The binder covers a patch of RecO, a DNA repair protein from Bacteria division WOR-3, where a helical face meets neighbouring strands and a loop near the C-terminus.

Target sequence: MTNIIRCRGLILKTTPFKESSLIASVLTDISGKVQLLAKGVRRPKSKICGAMEPFNLDEIIYYKREFKEMYNLSDAVVIDDFEQIRNVPKKVNAALVLCEFYNKTVPPEDVNAEAFSLLLNFLKTLEKSDTTDARSLAVGFLVKALSGSGVMPHLENCVCCRGPVAKNNGKIEFSISAGGIVCHRHHDDTVVFLKRPTFDALKNIYSQEWHRIDSETSGEIEGFLVDYMYVHLNHTRLNTLKYLK

Starting binder, a 68-residue minibinder: MTEEQLAVRVYARFLSLVRDRGAESPGDLRRTWREVAAWARRQGPSEETIEVARRILREYPEFDEALR

Backbone model:
Amino acid sequence: MTNIIRCRGLILKTTPFKESSLIASVLTDISGKVQLLAKGVRRPKSKICGAMEPFNLDEIIYYKREFKEMYNLSDAVVIDDFEQIRNVPKKVNAALVLCEFYNKTVPPEDVNAEAFSLLLNFLKTLEKSDTTDARSLAVGFLVKALSGSGVMPHLENCVCCRGPVAKNNGKIEFSISAGGIVCHRHHDDTVVFLKRPTFDALKNIYSQEWHRIDSETSGEIEGFLVDYMYVHLNHTRLNTLKYLK
Amino acid sequence: MTEEQLAVRVYARFLSLVRDRGAESPGDLRRTWREVAAWARRQGPSEETIEVARRILREYPEFDEALR
């Protein structure tokens, strides 16, 4: 069975294929993440060429076939190319980090309107932001994205027993393996000690509108994300995370 | 498009390839940069534009050694 699909897509990654084609990984608003073969788009006269750039928002048309893992792209029209991101190195880095995250963590064709909306909102926010906020935005949106991936960290009480978690000199014990803060009884060998500003920032990301996260706290959250995603998201590593500045 | 904007586009292509290849060693990074620079020369950016992109990249300690 072949279905013609028209939807919005955020381009996550492109790979050259043969002489004039490319393969695009695309997060769509209604069909999850799909792999699309864009035939001939690298030819000089192709009007689709400019549409196949990472973090473009496009309107796309493709042919979905059962039992296939890649579909033929029929047409693509740019809705937003996020020009103000593309002209700023730090914003490019931030956008690529989130694109890599979704490309590695969203299952093929699993409908996830939350993932699409969060990535789109991130790109819109990043485009309008001060350049010095790019890292903080990327870090905050990655933490938000853990919820949509089903691995939201538990921050209210002990993840093991739901009891109170005592503060140890202003620090909070967080078990990476258990996925949450822990009381002394449930301390394990994966525990990291979260500084108070870092713990507060994590809680605020889930409970409030976005707020700027300072450089030191952002770096601590990056280290947390490396360990957390590896354990809880199938050993996912983001090659671009270390280039956030 | 300004020279600076073009340089950022060269920079972005490099970073995208580093992401996609998982390039980490100085040798892999240097090879990737040489491919991007060669590509950019064929697309119109001047040698000055390519050099600006390289200097932006060298602000990262991870790339500095490889792109000397």

All structures and binding outcomes here are computed; none has been measured. Each trial makes one or more swaps in the reference, the best design so far. Swapped residues belong to the binder, and the partners they touch belong to the target.

## Trial 1

Problem: A12, on the binder's first helix, rests against target V92. Does A12L send predicted binding up, down or leave it flat?

Solution: Up, and this becomes the reference. Leucine reaches F55 and L96 as well as V92, probably burying hydrophobic surface that alanine is too short to cover.

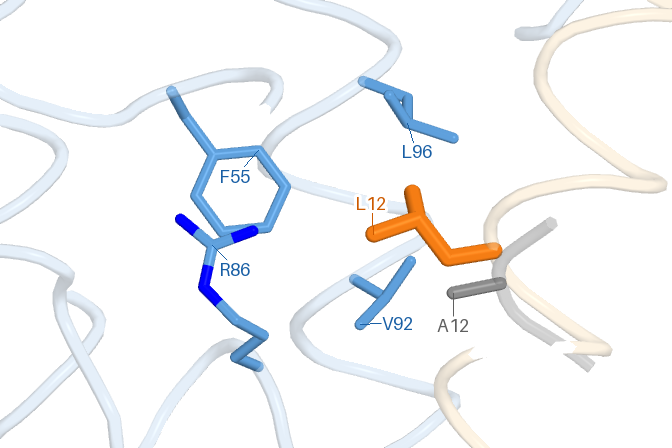
A12L near target F55, V92 and L96, with the old side chain gray, the new one orange and target residues blue. Each close-up shows one of several predicted models, with close polar atoms joined by dashes; the text goes by what most predictions agree on, which may be fewer bonds.

## Trial 2

Problem: Binder L12 meets F55, V92 and L96, V18 touches Y243, and E24 forms a salt bridge with K242. Is L12H+V18I+E24F predicted to bind better?

Solution: No, far worse, with no reliable placement on the target. A polar histidine in the hydrophobic patch may be responsible, as may the lost charge pair.

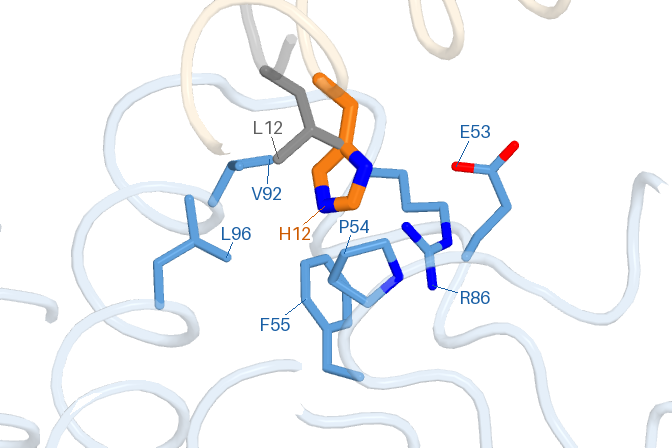
L12H near target F55, V92 and L96.

## Trial 3

Problem: Binder V8 touches N87 and P89, L12 fills the hydrophobic patch, and R34, on helix 2, has no lasting partner. Would V8T+L12A+R34E be expected to raise or lower binding?

Solution: Lower it sharply; the model finds no convincing complex. Losing leucine probably contributes, but the starting binder docks with alanine there, so the explanation is incomplete.

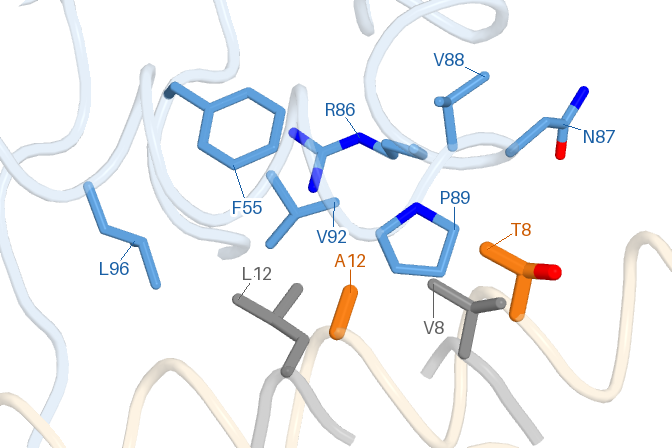
V8T and L12A near target N87, P89 and V92.

## Trial 4

Problem: Binder R19 lies against K13, E100 and T240, and hydrogen-bonds to N239 and the backbone of target L12. On helix 4, E62 pairs with K245, and both it and F63 touch Y243. Up, down or flat for R19G+E62D+F63L?

Solution: Up, by prediction, and all three swaps carry forward. The G19 backbone bonds to K104 and N239, D62 pairs with K242 and hydrogen-bonds to Y243, and L63 stays against Y243. Smaller side chains may let the binder settle better against the loop.

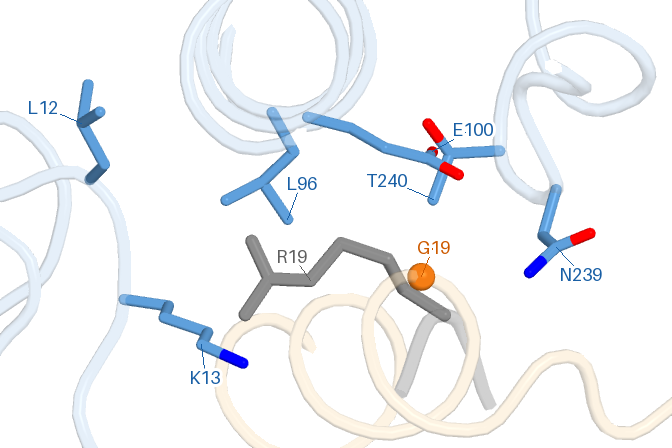
R19G near target K13, E100, N239 and T240.

## Trial 5

Problem: Binder L12 now covers P54, F55 and V92, while R13 grazes P16 and V18 grazes N239 and Y243. Is L12E+R13N+V18A the better binder in the model?

Solution: No, far worse, and its placement is uncertain. Burying a charged glutamate in the hydrophobic patch is a plausible cause, though it is not tested alone.

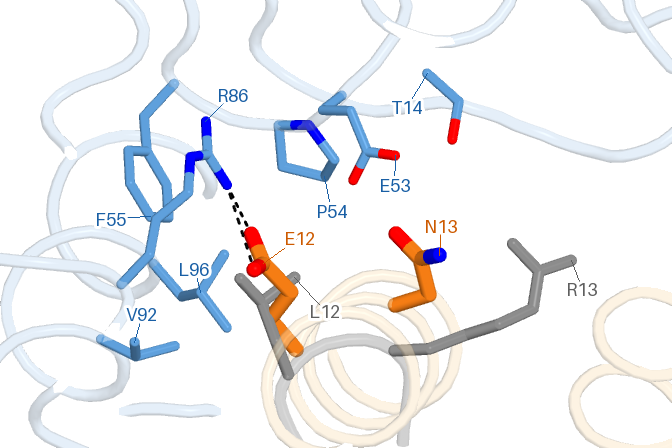
L12E and R13N near target T14, P54, F55 and V92.

## Trial 6

Problem: Binder L12 covers the same patch, S16 brushes P54 and L96, and D62 holds K242 and Y243. Should L12S+S16L+D62E raise or lower predicted binding?

Solution: Lower it greatly. L16 reaches P54, but S12 only skims V92 and L96, and E62 loses the salt bridge and hydrogen bond. Loosening both regions probably outweighs the added contact.

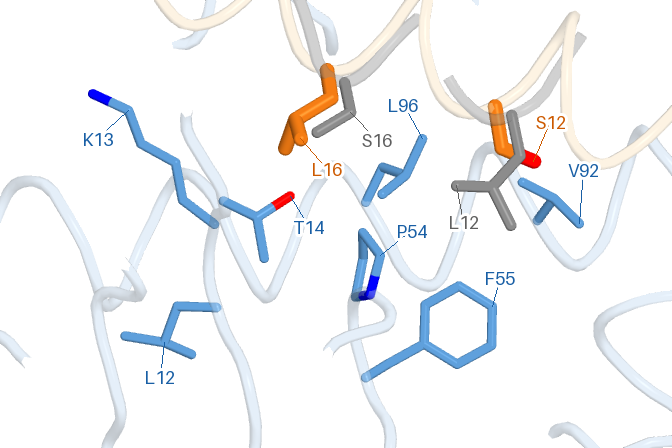
L12S and S16L near target P54, F55, V92 and L96.

## Trial 7

Problem: On helix 1, E3 has no steady partner, V8 touches N87 and P89, and L15 leans on Y243. Is predicted binding up, down or flat with E3L+V8T+L15M?

Solution: Up, making this the reference. L3 stays off the target, T8 and M15 keep the same partners, and binder S16 settles against L96. These small shifts do not clearly explain the gain.

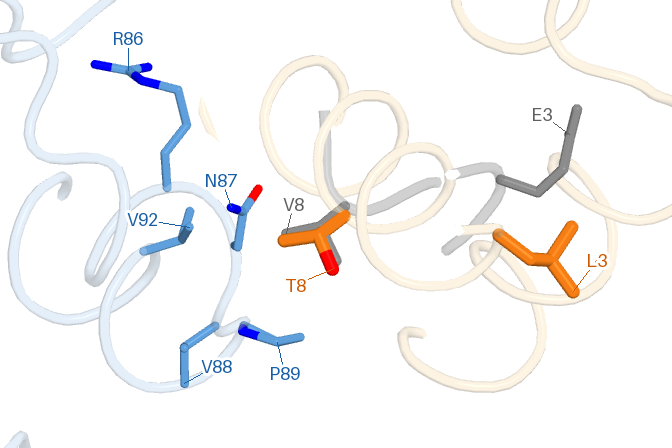
V8T and E3L, shown with target N87, V88 and P89.

## Trial 8

Problem: Binder T8 sits against N87 and P89. Is T8I predicted to bind better?

Solution: No, comparably, so T8 stays. Isoleucine keeps both partners, although binder Y60 loses its bond to the Y243 backbone. Threonine's hydroxyl appears dispensable.

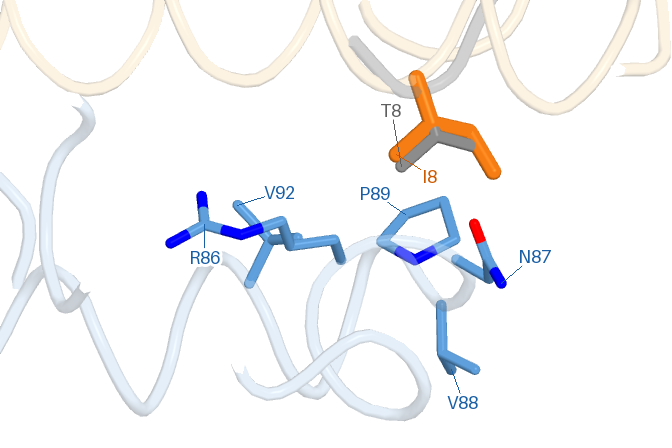
T8I near target N87 and P89.

## Trial 9

Problem: Binder M15 and L63 touch Y243, and S16 touches L96. Would M15F+S16E+L63T be expected to raise or lower binding?

Solution: Lower it. F15 adds N93, and E16 bonds to T14 and meets P54, but T63 hardly reaches Y243. Binder Y60 and D62 also lose their hydrogen bonds to that tyrosine, and Y60 its bond to N93. The weakened hold around Y243 may be the cost.

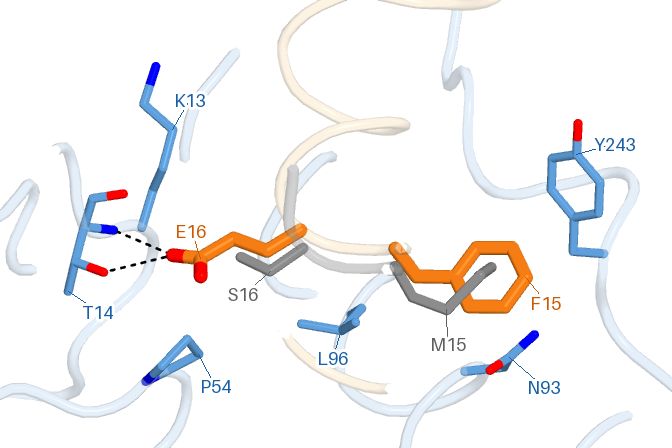
M15F and S16E near target T14, P54, N93 and Y243.

## Trial 10

Problem: Binder D20 forms a salt bridge with K13, while V36 and P45 have no regular target contact. Up, down or flat for D20N+V36T+P45Y?

Solution: Flat in the prediction; the reference stands. N20 still touches K13 and bonds to the T14 backbone, perhaps offsetting the lost charge pair. The other two remain off the interface.

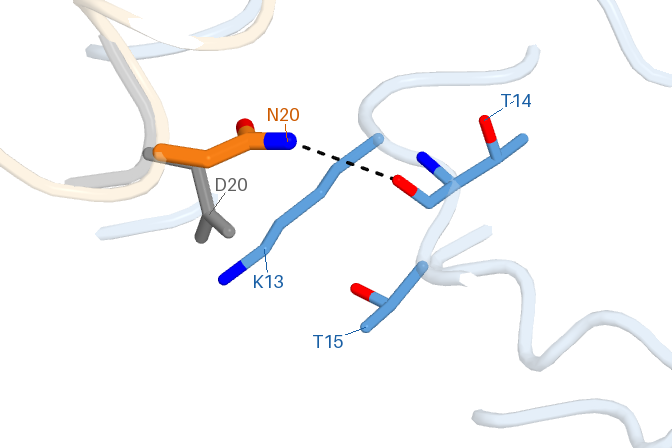
D20N near target K13 and T14.

## Trial 11

Problem: Binder R13 grazes P16, S16 touches L96, and D20 pairs with K13. Is R13H+S16A+D20N predicted to be better?

Solution: No, about equal, and it is not kept. H13 has no steady partner, A16 still meets L96, and N20 again bonds to T14. Neither the arginine nor the serine hydroxyl seems essential.

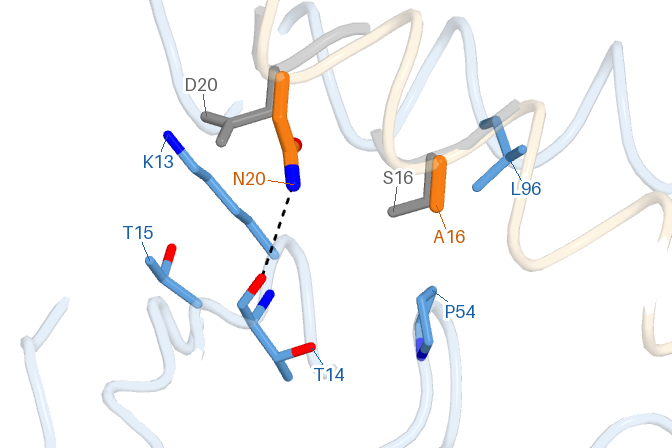
D20N and S16A near target K13, T14 and L96.

## Trial 12

Problem: Binder T8 touches N87 and P89, M15 touches Y243, and the G19 backbone bonds to N239. Would T8V+M15L+G19R raise or lower modelled binding?

Solution: Lower it considerably. V8 keeps its partners, L15 adds L96, and R19 returns to K13, E100 and T240, yet binder L12 leaves P54 and D62 lies less closely against Y243. Arginine's bulk may shift the binder, but these reversions are not separated.

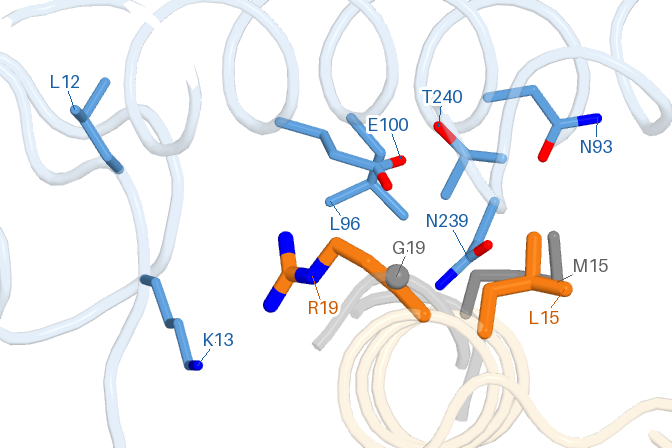
G19R and M15L near target K13, L96, E100 and T240.

## Trial 13

Problem: Binder Y11 lies across P89, V92 and N93, hydrogen-bonding to the last. L12 covers the hydrophobic patch, and L63 touches Y243. Up, down or flat for Y11N+L12K+L63A?

Solution: Far down, the model predicts. N11 and A63 lose hold of the target. K12 keeps the patch, pairs with E53 and bonds to the P54 backbone, but approaches the like-charged R86. Lost packing and repulsion probably outweigh the new bonds.

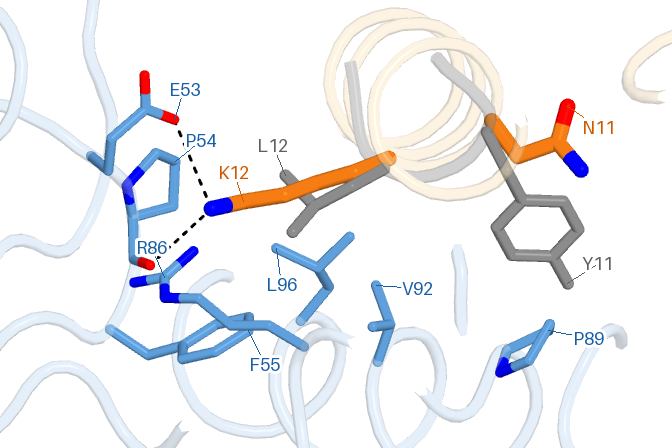
L12K and Y11N near target E53, F55, R86 and P89.

## Trial 14

Problem: Binder I56, on helix 3, touches P89, D62 holds K242 and Y243, and L63 meets Y243. Is I56T+D62N+L63I predicted to bind better?

Solution: No, similarly, so nothing changes. T56 and I63 keep their partners, and N62 still hydrogen-bonds to Y243. Binder E24 takes over the salt bridge with K242, which may compensate.

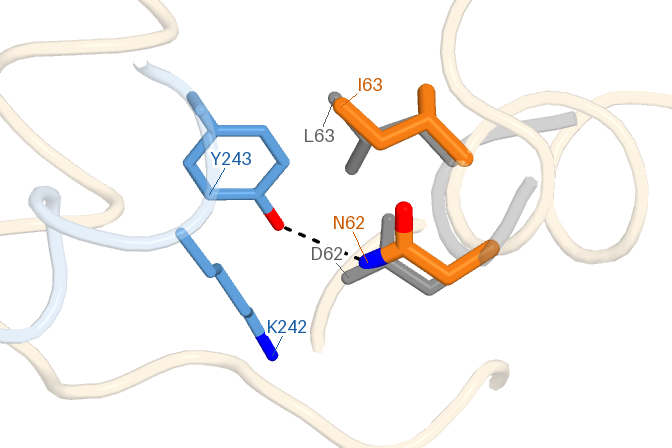
D62N and L63I near target K242 and Y243.

## Trial 15

Problem: Binder L63 rests against Y243. Would L63F be expected to raise or lower binding?

Solution: Lower it. Phenylalanine still touches Y243, but binder Y60 loses its packing and backbone bond there. The larger ring probably disturbs this neighbour.

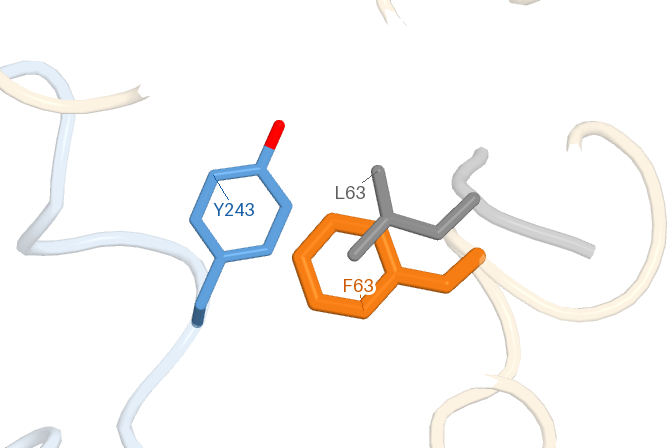
L63F beside target Y243.

## Trial 16

Problem: Binder D62 pairs with K242 and hydrogen-bonds to Y243. Does D62P move predicted binding up, down or not at all?

Solution: Down. Proline touches Y243 but makes neither polar interaction, which likely explains the loss; its rigid backbone may also matter.

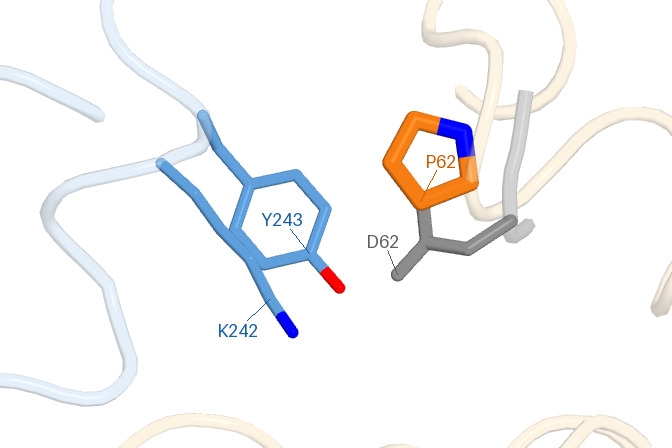
D62P near target K242 and Y243.

## Trial 17

Problem: Binder M15 touches Y243, I56 touches P89, and D62 bonds to K242 and Y243. Is M15S+I56M+D62Y the better binder by prediction?

Solution: No, far worse. M56 keeps P89, but S15 only brushes N93, L96 and T240, and Y62 merely leans on K242. Both have let go of Y243, a likely cause.

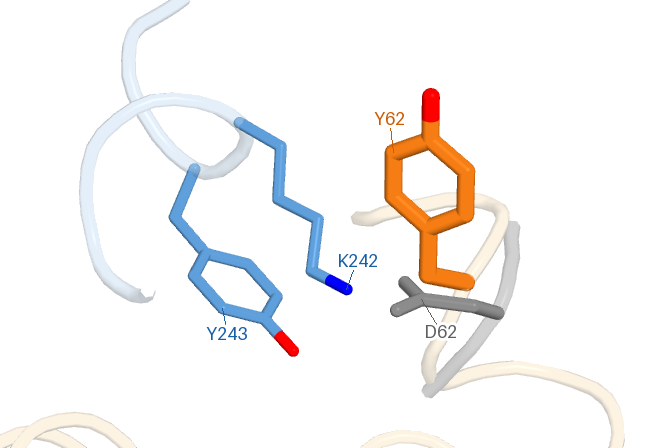
D62Y near target K242 and Y243.

## What the target wants

The best design is the reference from trial 7, E3L+V8T+A12L+L15M+R19G+E62D+F63L. It is predicted to bind far better than the start, with a confidently modelled interface.

Final binder: MTLEQLATRVYLRFMSLVGDRGAESPGDLRRTWREVAAWARRQGPSEETIEVARRILREYPDLDEALR

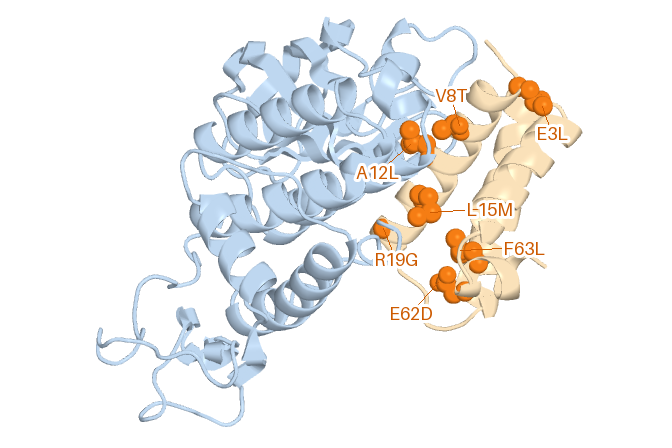
The final complex, with the target pale blue, the binder pale orange and side chains that differ from the start as orange spheres.

The predictions favor leucine at binder position 12, covering target P54, F55 and V92. Every design with a smaller, polar or charged residue there fares worse, though only alanine is compared alone. Beside it, the best design keeps Y11 across P89, V92 and N93.

Around target Y243, the predictions favor leucine or isoleucine at 63, a short hydrogen-bonding aspartate or asparagine at 62, and Y60 left undisturbed. Methionine at 15 and glycine at 19 also look favorable, though each arrives with other swaps. Phenylalanine at 63 and proline at 62 are best avoided, since each lowers predicted binding by itself.

There is more freedom at the edges, where the model accepts threonine or isoleucine at 8 and 56, serine or alanine at 16, and aspartate or asparagine at 20.